A nanobody against a Flavobacterium DinB family protein

The target is a DinB family protein from Flavobacterium, possibly a single domain of it: MHTLASQLIAEITAFERQFHEGHISGFEVKSGESIWSKKEILGHLIDSARYNLERFTEIQYAENPYTVRQYNQDKQVKANQYQQRESSELLLLWSALNRQIAFIMQCQTTETLALPLLLPDGTTSDLRFLMTDYIHHIQHHLIEIRK

The starting binder is a nanobody: QVQLVESGGGLVQAGDSLRLSCAASGRTSSIYANGWFRQALGKEREFVAVITSSNDNTYYTDSVKGRFTISRDNAKNTVYLQMNSLKPEDTAVYYCARTWNEWDDDLESVNSYDYWGQGTQVTVSS

Computed backbone of the complex, before any changes:
């Protein structure tokens, strides 16, 4: 699990540098009303961090199996008005939430990583999958922002 | 990493059937959903149908329910859209799409889909 936490810190640091250096073109451009801008994709990653930070902490004291909370991605992005927020403030929020997630990842043991959970589609999994999937989700969306 | 190629579009008359295919290449190790979207001239891309890979659940937009059927090949590399009783309002460019992760996504939202094909034109004349 230390490897995943290190990967997450590396993703944060690399994106902060790219953002600070101005290497992200068209950050606020929307190609359609229902299509997220890169800025709104960062907003979605903030939403994902908020919900997953809660999932990663709740599973540690919830009844087994932990039932994963769902959220509506499009409604969350719309309600939060990310397109109108200052970009630097979004970066700070995203970074802070993910640094806390990385710390929680470092705190996990073989035993806690095996804690069972129930996904919304009724399938069973564990905390290891949820944390691994979270990293892959970030990596995927950061690729989209960097294009 | 994943490439999607649509085929099977064409010009047909109202009431006809067409079968669209979406061949995927590249390796995937994640659970995913495969969707079909369409874009009529001057409109935004809209959801048509989706099939999940974990339990083969299907969902359809209201205007195609009972006429269109999404299915998946046993080989897991090709997804189909069987379009029956076609209407002129079905005229659009049809895109197949694939999402990275299905369990947390809004499968009817274009923002949930990470890979897209180039599209195939379906034209239904009256």
């Amino acid at each position: 699990m230390h490897t995943l936490a290190s990967q997450l810190i590396a993703e944060i640091t690399a994106f902060e540098r790219q953002f600070h250096e101005g290497h992200i073109s068209g950050f606020e451009v929307k190609s359609g009303e229902s299509i997220w801008s890169k800025k709104e994709i960062l907003g979605h990653l903030i939403d994902s961090a908020r919900y997953n930070l809660e999932r990663f902490t709740e599973i540690q004291y919830a009844e087994n199996p932990y039932t994963v909370r769902q959220y509506n991605q499009d409604k969350q992005v719309k309600a939060n008005q990310y397109q109108q927020r200052e970009s630097s403030e979004l970066l700070l929020l995203w970074s802070a939430l993910n640094r806390q997630i990385a710390f929680i990842m470092q705190c996990q043991t073989t035993e806690t990583l095996a804690l069972p959970l129930l996904l919304p589609d009724g399938t069973t999994s564990d905390l290891r999958f949820l944390m691994t999937d979270y990293i892959h989700h970030i990596q995927h969306h950061l690729i989209e922002i960097r294009k | 990493q994943v490439q999607l190629v649509e085929s099977g579009g064409g010009l047909v008359q109202a009431g006809d059937s067409l079968r669209l295919s979406c061949a995927a290449s590249g390796r995937t190790s994640s659970i995913y959903a495969n969707g079909w979207f369409r874009q009529a001239l001057g409109k935004e891309r809209e959801f048509v149908a989706v099939i999940t890979s974990s339990n083969d659940n299907t969902y359809y937009t209201d205007s195609v329910k009972g006429r269109f059927t999404i299915s998946r090949d046993n080989a897991k590399n090709t997804v189909y859209l069987q379009m029956n009783s076609l209407k002129p309002e079905d005229t659009a460019v049809y895109y197949c799409a694939r999402t990275w992760n299905e369990w947390d996504d809004d499968l009817e939202s274009v923002n949930s889909y990470d890979y897209w094909g180039q599209g195939t034109q379906v034209t239904v004349s009256s």

The site combines the target's loops around Ser34, Gln70 and Pro120 with helical residues including Arg55, Gln73, Asp74, Leu130, Asp133 and His140. The nanobody initially meets it mainly through CDR3, its third binding loop. Numbering runs sequentially along each chain, without an antibody scheme.

All structures and binding outcomes here are computational predictions, not experimental measurements. Each variant mutates the best binder so far, called the template, and is compared with it.

Q: What do Asp104Ser, Ser109Asp and Asp114Pro do in CDR3?

A: The variant ranks far lower, and the model cannot place it reliably. It gives up Asp104's salt bridge to target Arg55. It also puts a negative charge where Ser109 hydrogen-bonds to target Asp74, probably causing repulsion.

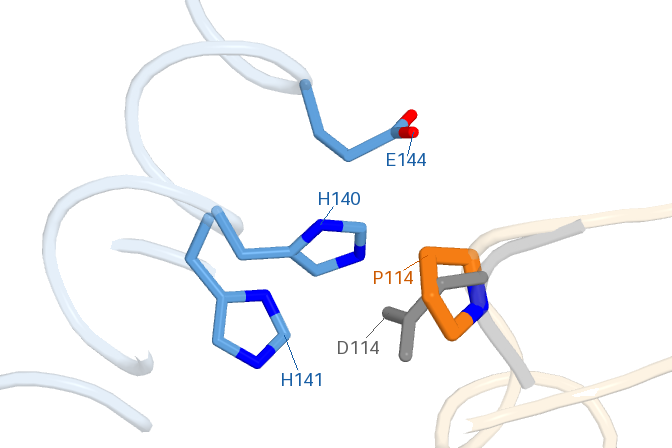
Asp114Pro, overlaid on the template's pose, near target His140, His141 and Glu144, with the old side chain gray, the new one orange and target residues blue. These views use one predicted model apiece and draw its polar contacts as dashes; the text goes by what most predictions agree on, which may be fewer bonds.

Q: How about Asn101Ile, Trp103Ala and Ser109His?

A: They bring a large predicted loss, with no dependable pose. Trp103 lies against target Arg55, Val68, Leu119, Pro120 and Leu130, a mostly hydrophobic patch that alanine is probably too small to cover. The serine that bonds to target Asp74 is gone too.

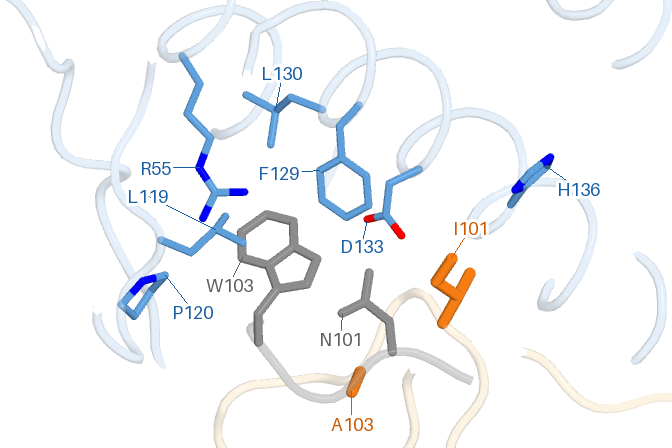
Trp103Ala and Asn101Ile, overlaid on the template's pose, with target Arg55, Leu119, Pro120, Leu130 and Asp133.

Q: What follows from Asp105Ser, Asn111Val and Ser112Ala?

A: The variant scores below the template, and its placement is uncertain. Asn111 hydrogen-bonds to target Asp74 and the backbone of Ser34 and Trp36, which valine's side chain cannot do. Asp105's bond to target Gln73 may also suffer.

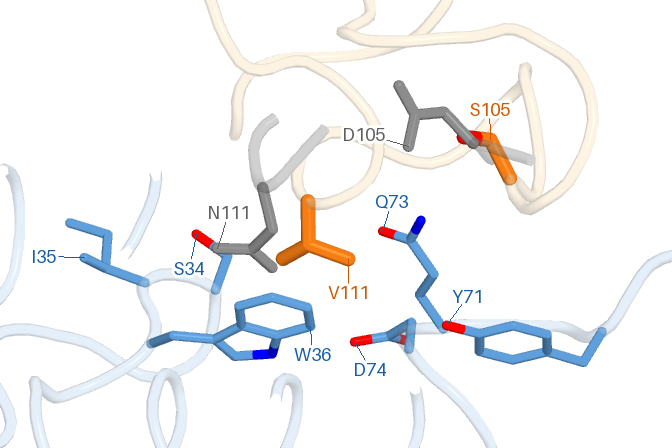
Asn111Val and Asp105Ser with target Ser34, Trp36, Gln73 and Asp74.

Q: What happens with Ser29Leu and Ser30Arg in CDR1, plus Asp106Ser?

A: This variant is more likely to bind, by the model, and becomes the template with all three mutations. Arg30 reaches target Phe129, where serine had no lasting contact, while Leu29 finds no partner. Ser106 removes a negative charge beside target Asp74, and the binder's Glu102 no longer sits near target Asp121. Added packing and less repulsion could both contribute.

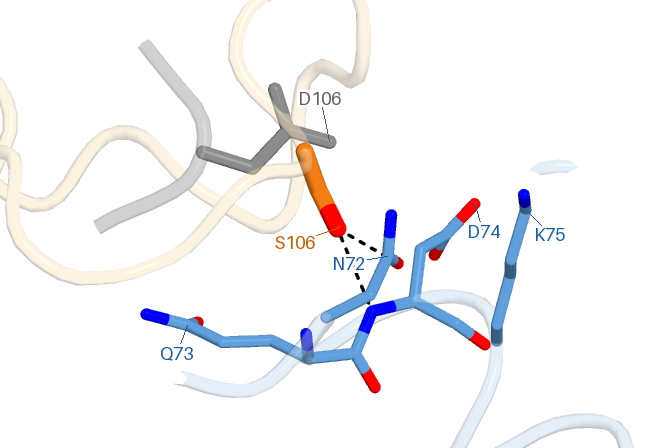
Asp106Ser beside target Asn72, Gln73, Asp74 and Lys75.

Q: How do Leu29Val, Asn101Asp and Ser109His fare?

A: The variant falls far below the template in rank and has no trustworthy pose. Leu29 has no steady contact to lose, but Asp101 brings a negative charge near target Asp133, and histidine replaces the small serine fitted against target Asp74. Either could be costly.

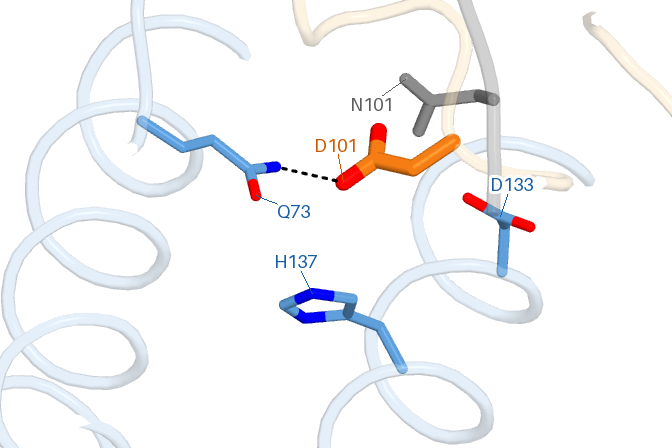
Asn101Asp with target Gln73, Asp133 and His137.

Q: And Leu29Tyr, Ser109Arg and Asn111Asp?

A: The predicted loss is large, and the complex is too uncertain to read. Arginine might pair with target Asp74, but it is much longer than Ser109. Asp111 loses asparagine's hydrogen-bond donor and sets a like charge against that same aspartate.

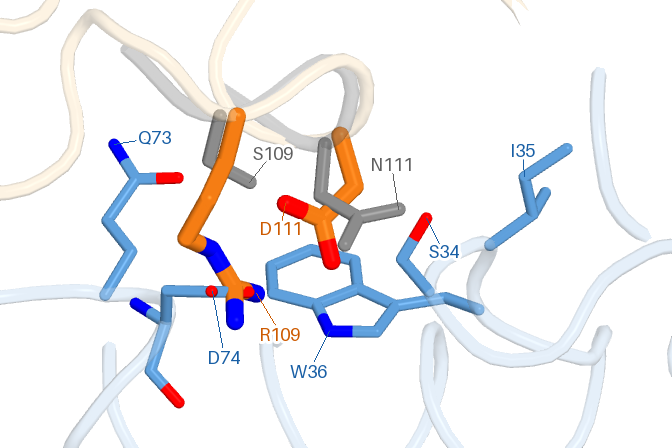
Asn111Asp and Ser109Arg, overlaid on the template's pose, near target Ser34, Trp36 and Asp74.

Q: What is the effect of Arg30Val, Trp100Thr and Asp104Ile?

A: By the model, binding is much less likely, and no clear pose emerges. In the template, Trp100 bonds to target Asp133 and lies across His136, His137 and His140, a surface threonine can hardly span. Arg30's contact with target Phe129 and Asp104's with Tyr71 are also at stake.

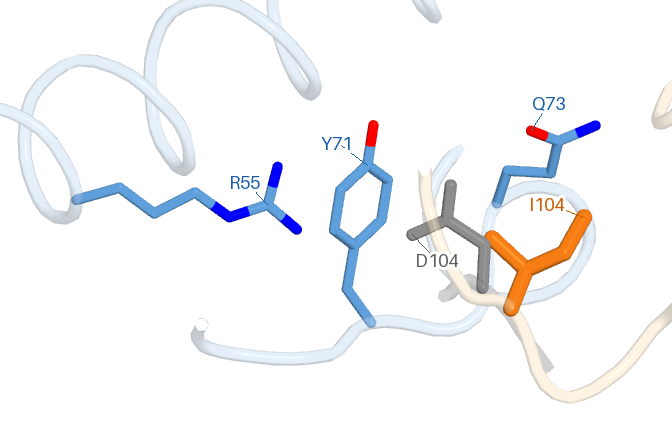
Asp104Ile with target Arg55, Tyr71 and Gln73.

Q: What about Glu102Leu with Trp103Tyr?

A: The pair scores far above the template, and both are carried forward. Glu102 only grazed target Gln70, whereas Leu102 bonds to it through its backbone and rests against hydrophobic Leu119 and Pro120. Tyr103 keeps tryptophan's packing on target Val68, Pro120 and Leu130, hydrogen-bonds to Asp133 and pairs backbones with Tyr71.

The binder's Tyr32 and Asn101 also gain bonds to target Gln70 and Gln73, although Asp114 and Tyr115 lose contacts with target His140. The loop seems to fit better overall, but the credit cannot be divided between the two mutations.

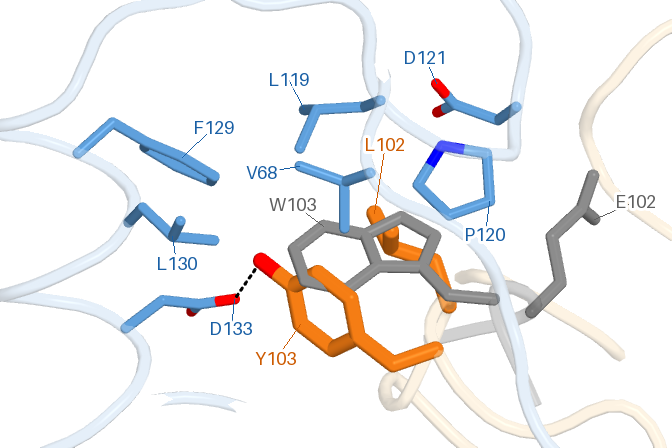
Trp103Tyr and Glu102Leu among target Val68, Leu119, Pro120, Leu130 and Asp133.

Q: Where do Asn101Ser, Asp104Glu and Asp105Glu lead?

A: They lead to a large predicted loss. Ser101 and Glu104 both lose hydrogen bonds to target Gln73. Glu105 still touches target Tyr71 and Asn72 but lacks Asp105's bonds to their backbone, and Arg30 loses the template's salt bridge to target Asp133. Since the charges are unchanged, side-chain length probably matters here.

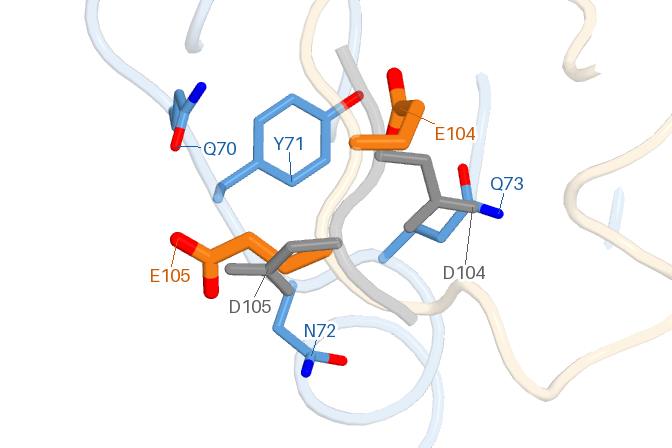
Asp105Glu and Asp104Glu along target Gln70, Tyr71, Asn72 and Gln73.

Q: What comes of Tyr103Trp, Ser106Asn and Asn111Phe?

A: This variant ranks much lower. Trp103 retains the hydrophobic packing and the bonds to target Tyr71 and Asp133, so the cause may lie elsewhere. Phe111 lies against target Ser34, Ile35, Trp36 and Asp74 without asparagine's hydrogen bonds, and Asn106 loses serine's bond to the Asp74 backbone. Extra packing apparently does not replace these polar links.

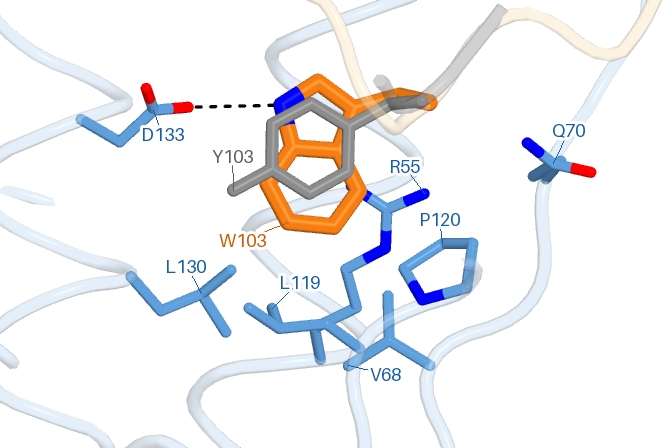
Tyr103Trp with target Arg55, Val68, Leu119, Pro120, Leu130 and Asp133.

Q: How does the model treat Tyr103Ala with Asp104Tyr?

A: It scores the variant far below the template. Ala103 keeps the backbone pairing with target Tyr71 but leaves Val68, Pro120, Leu130 and Asp133. Tyr104 trades aspartate's bond to the target Gln73 backbone for bonds to target His44, His137 and His141. A ring one position along does not seem to compensate for the uncovered patch.

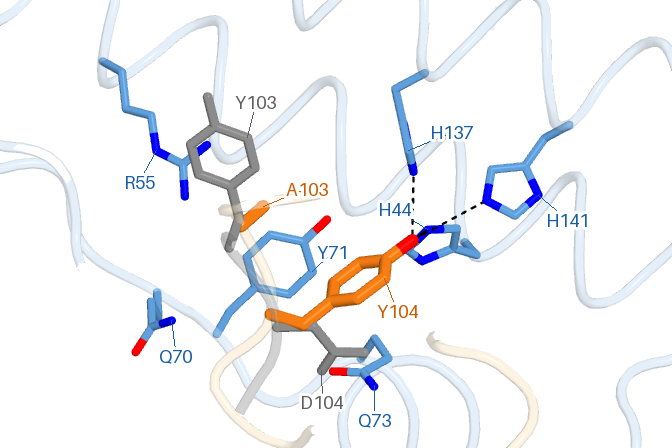
Tyr103Ala and Asp104Tyr with target His44, Tyr71, Gln73, His137 and His141.

Q: What do Tyr103Ser, Asp105Val and Ser109His yield?

A: Binding becomes far less likely, by the model, which settles on no firm pose. Serine keeps a hydroxyl at 103 but lacks the ring that covers the hydrophobic patch. The mutations also replace Asp105, which lies along target Gln70 to Asn72, and Ser109 at target Asp74, so several supports may fail together.

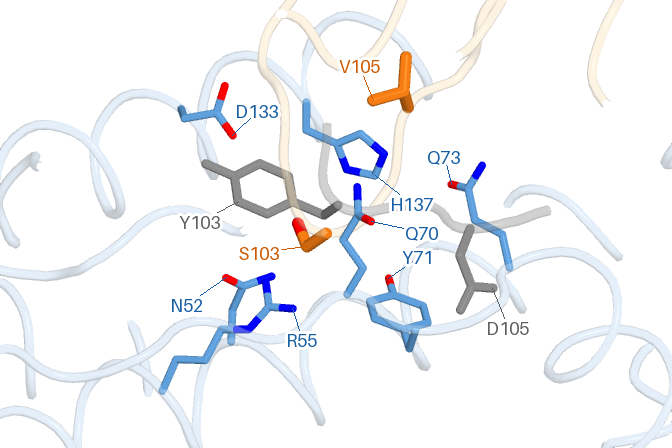
Tyr103Ser and Asp105Val with target Arg55, Gln70, Tyr71 and Asp133.

Q: What about Arg30His, Leu102Met and Tyr103Val?

A: The variant ranks lower, and its pose shifts. His30 loses the salt bridge to target Asp133, and Met102 moves from target Leu119 and Pro120 to His137 and His140. Val103 still contacts the hydrophobic patch, and Asp104 gains a salt bridge to target Arg55. However, bonds to target Gln70, Tyr71 and Gln73 disappear, which may outweigh that addition.

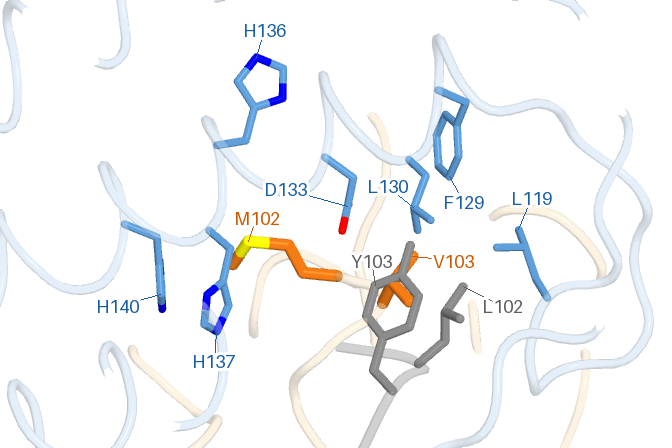
Tyr103Val and Leu102Met with target Leu119, Leu130, Asp133, His137 and His140.

Q: What results from Leu29Tyr, Asp104Asn and Ser106Asp?

A: They give a predicted gain, and all three enter the template. Unlike leucine, Tyr29 reaches the target, bonding to Asp133 and lying against His136. Asn104 preserves the bond to the target Gln73 backbone and adds one from its own backbone to Gln70. Asp106, the starting residue, bonds to target Asn72 despite the nearby charge of Asp74. That charge is evidently tolerable here, perhaps because position 104 is now neutral.

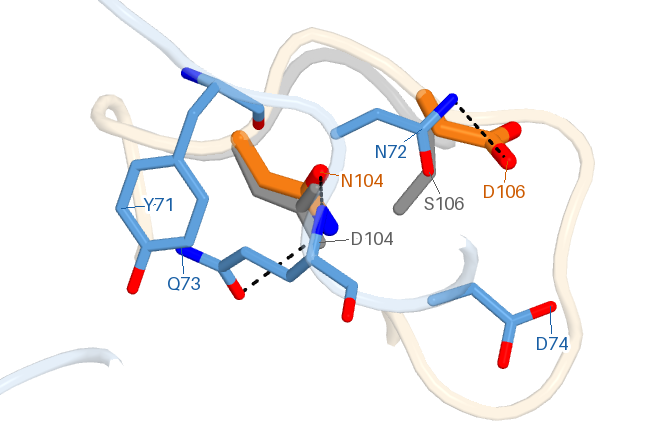
Asp104Asn and Ser106Asp beside target Tyr71, Asn72, Gln73 and Asp74.

Q: What do Ser53Phe, Ser54Arg and Asn55Gly do in CDR2?

A: The variant ranks about level with the template, which stays. Ser54 only brushes target Asp121, while Arg54 bonds to its backbone and touches Thr123. Binder positions 53 and 55 make no lasting contact before or after.

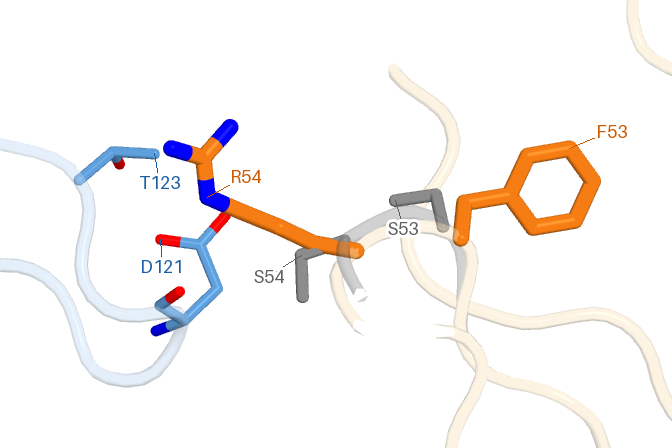
Ser54Arg and Ser53Phe near target Asp121 and Thr123.

Q: And Ser53Phe with Ser54Arg alone?

A: The predicted outcome is essentially unchanged, and neither is kept. Arg54 rests on target Asp121 and Thr123 without the hydrogen bond, and Phe53 again has no partner. Comparing these two variants suggests that Asn55Gly matters little.

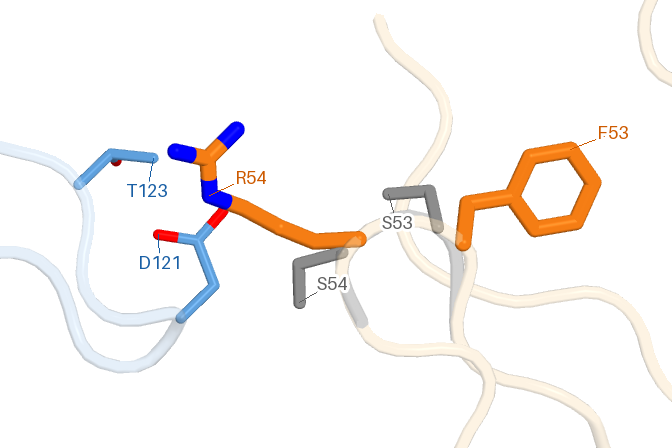
Ser54Arg and Ser53Phe with target Asp121 and Thr123.

Q: How do Tyr29Phe, Asp106Asn and Ser109His turn out?

A: The model predicts a large loss. Without the hydroxyl, Phe29 leaves target Asp133 and His136. Asn106 loses the bond to target Asn72, and Trp100 comes away from target His140. His109 touches target Ser34 and bonds to Asp74, so it does find partners, though its bulk may disturb the loop.

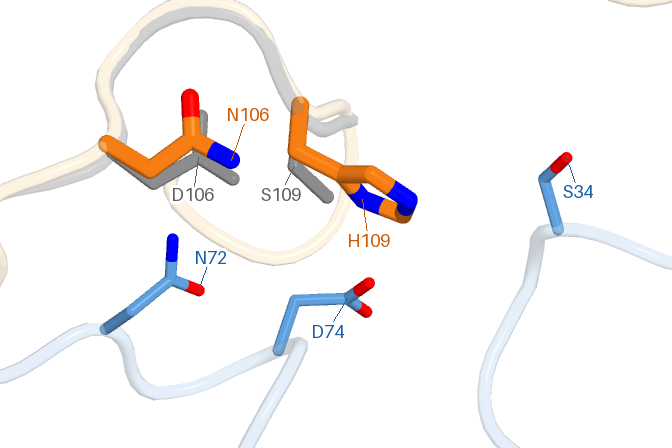
Ser109His and Asp106Asn with target Ser34, Asn72 and Asp74.

The best design overall carries Ser29Tyr, Ser30Arg, Glu102Leu, Trp103Tyr and Asp104Asn. It ranks far above the start, and the model is confident of its interface: QVQLVESGGGLVQAGDSLRLSCAASGRTYRIYANGWFRQALGKEREFVAVITSSNDNTYYTDSVKGRFTISRDNAKNTVYLQMNSLKPEDTAVYYCARTWNLYNDDLESVNSYDYWGQGTQVTVSS

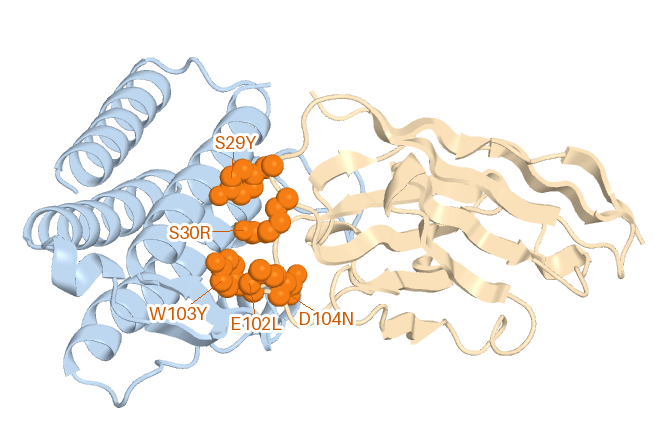
The final complex, with the target pale blue, the binder pale orange and side chains that differ from the start as orange spheres.

For this target, the predictions favor a CDR3 that combines hydrophobic cover with closely fitted hydrogen bonds, although no mutation is tested singly. Leu102 and an aromatic residue at 103, tyrosine in the best design, cover target Val68, Leu119, Pro120 and Leu130. Trp100 supplies a broad ring for target His136, His137 and His140. Target Asp133 is met by hydrogen-bond donors and a positive charge, from Tyr103, Tyr29 and Arg30.

Compact polar residues suit the rest. The binder's Asn101, Asn104, Asp105 and Asp106 follow target Gln70 to Gln73, while Ser109 sits against target Asp74 and Asn111 links that aspartate to the backbone of Ser34 and Trp36.

The predictions argue against small side chains at 100 or 103, lengthening the acids at 104 and 105 together, and replacing Ser109 or Asn111, since every variant that does so ranks lower. Extra CDR2 contact around target Asp121 brings no clear predicted benefit.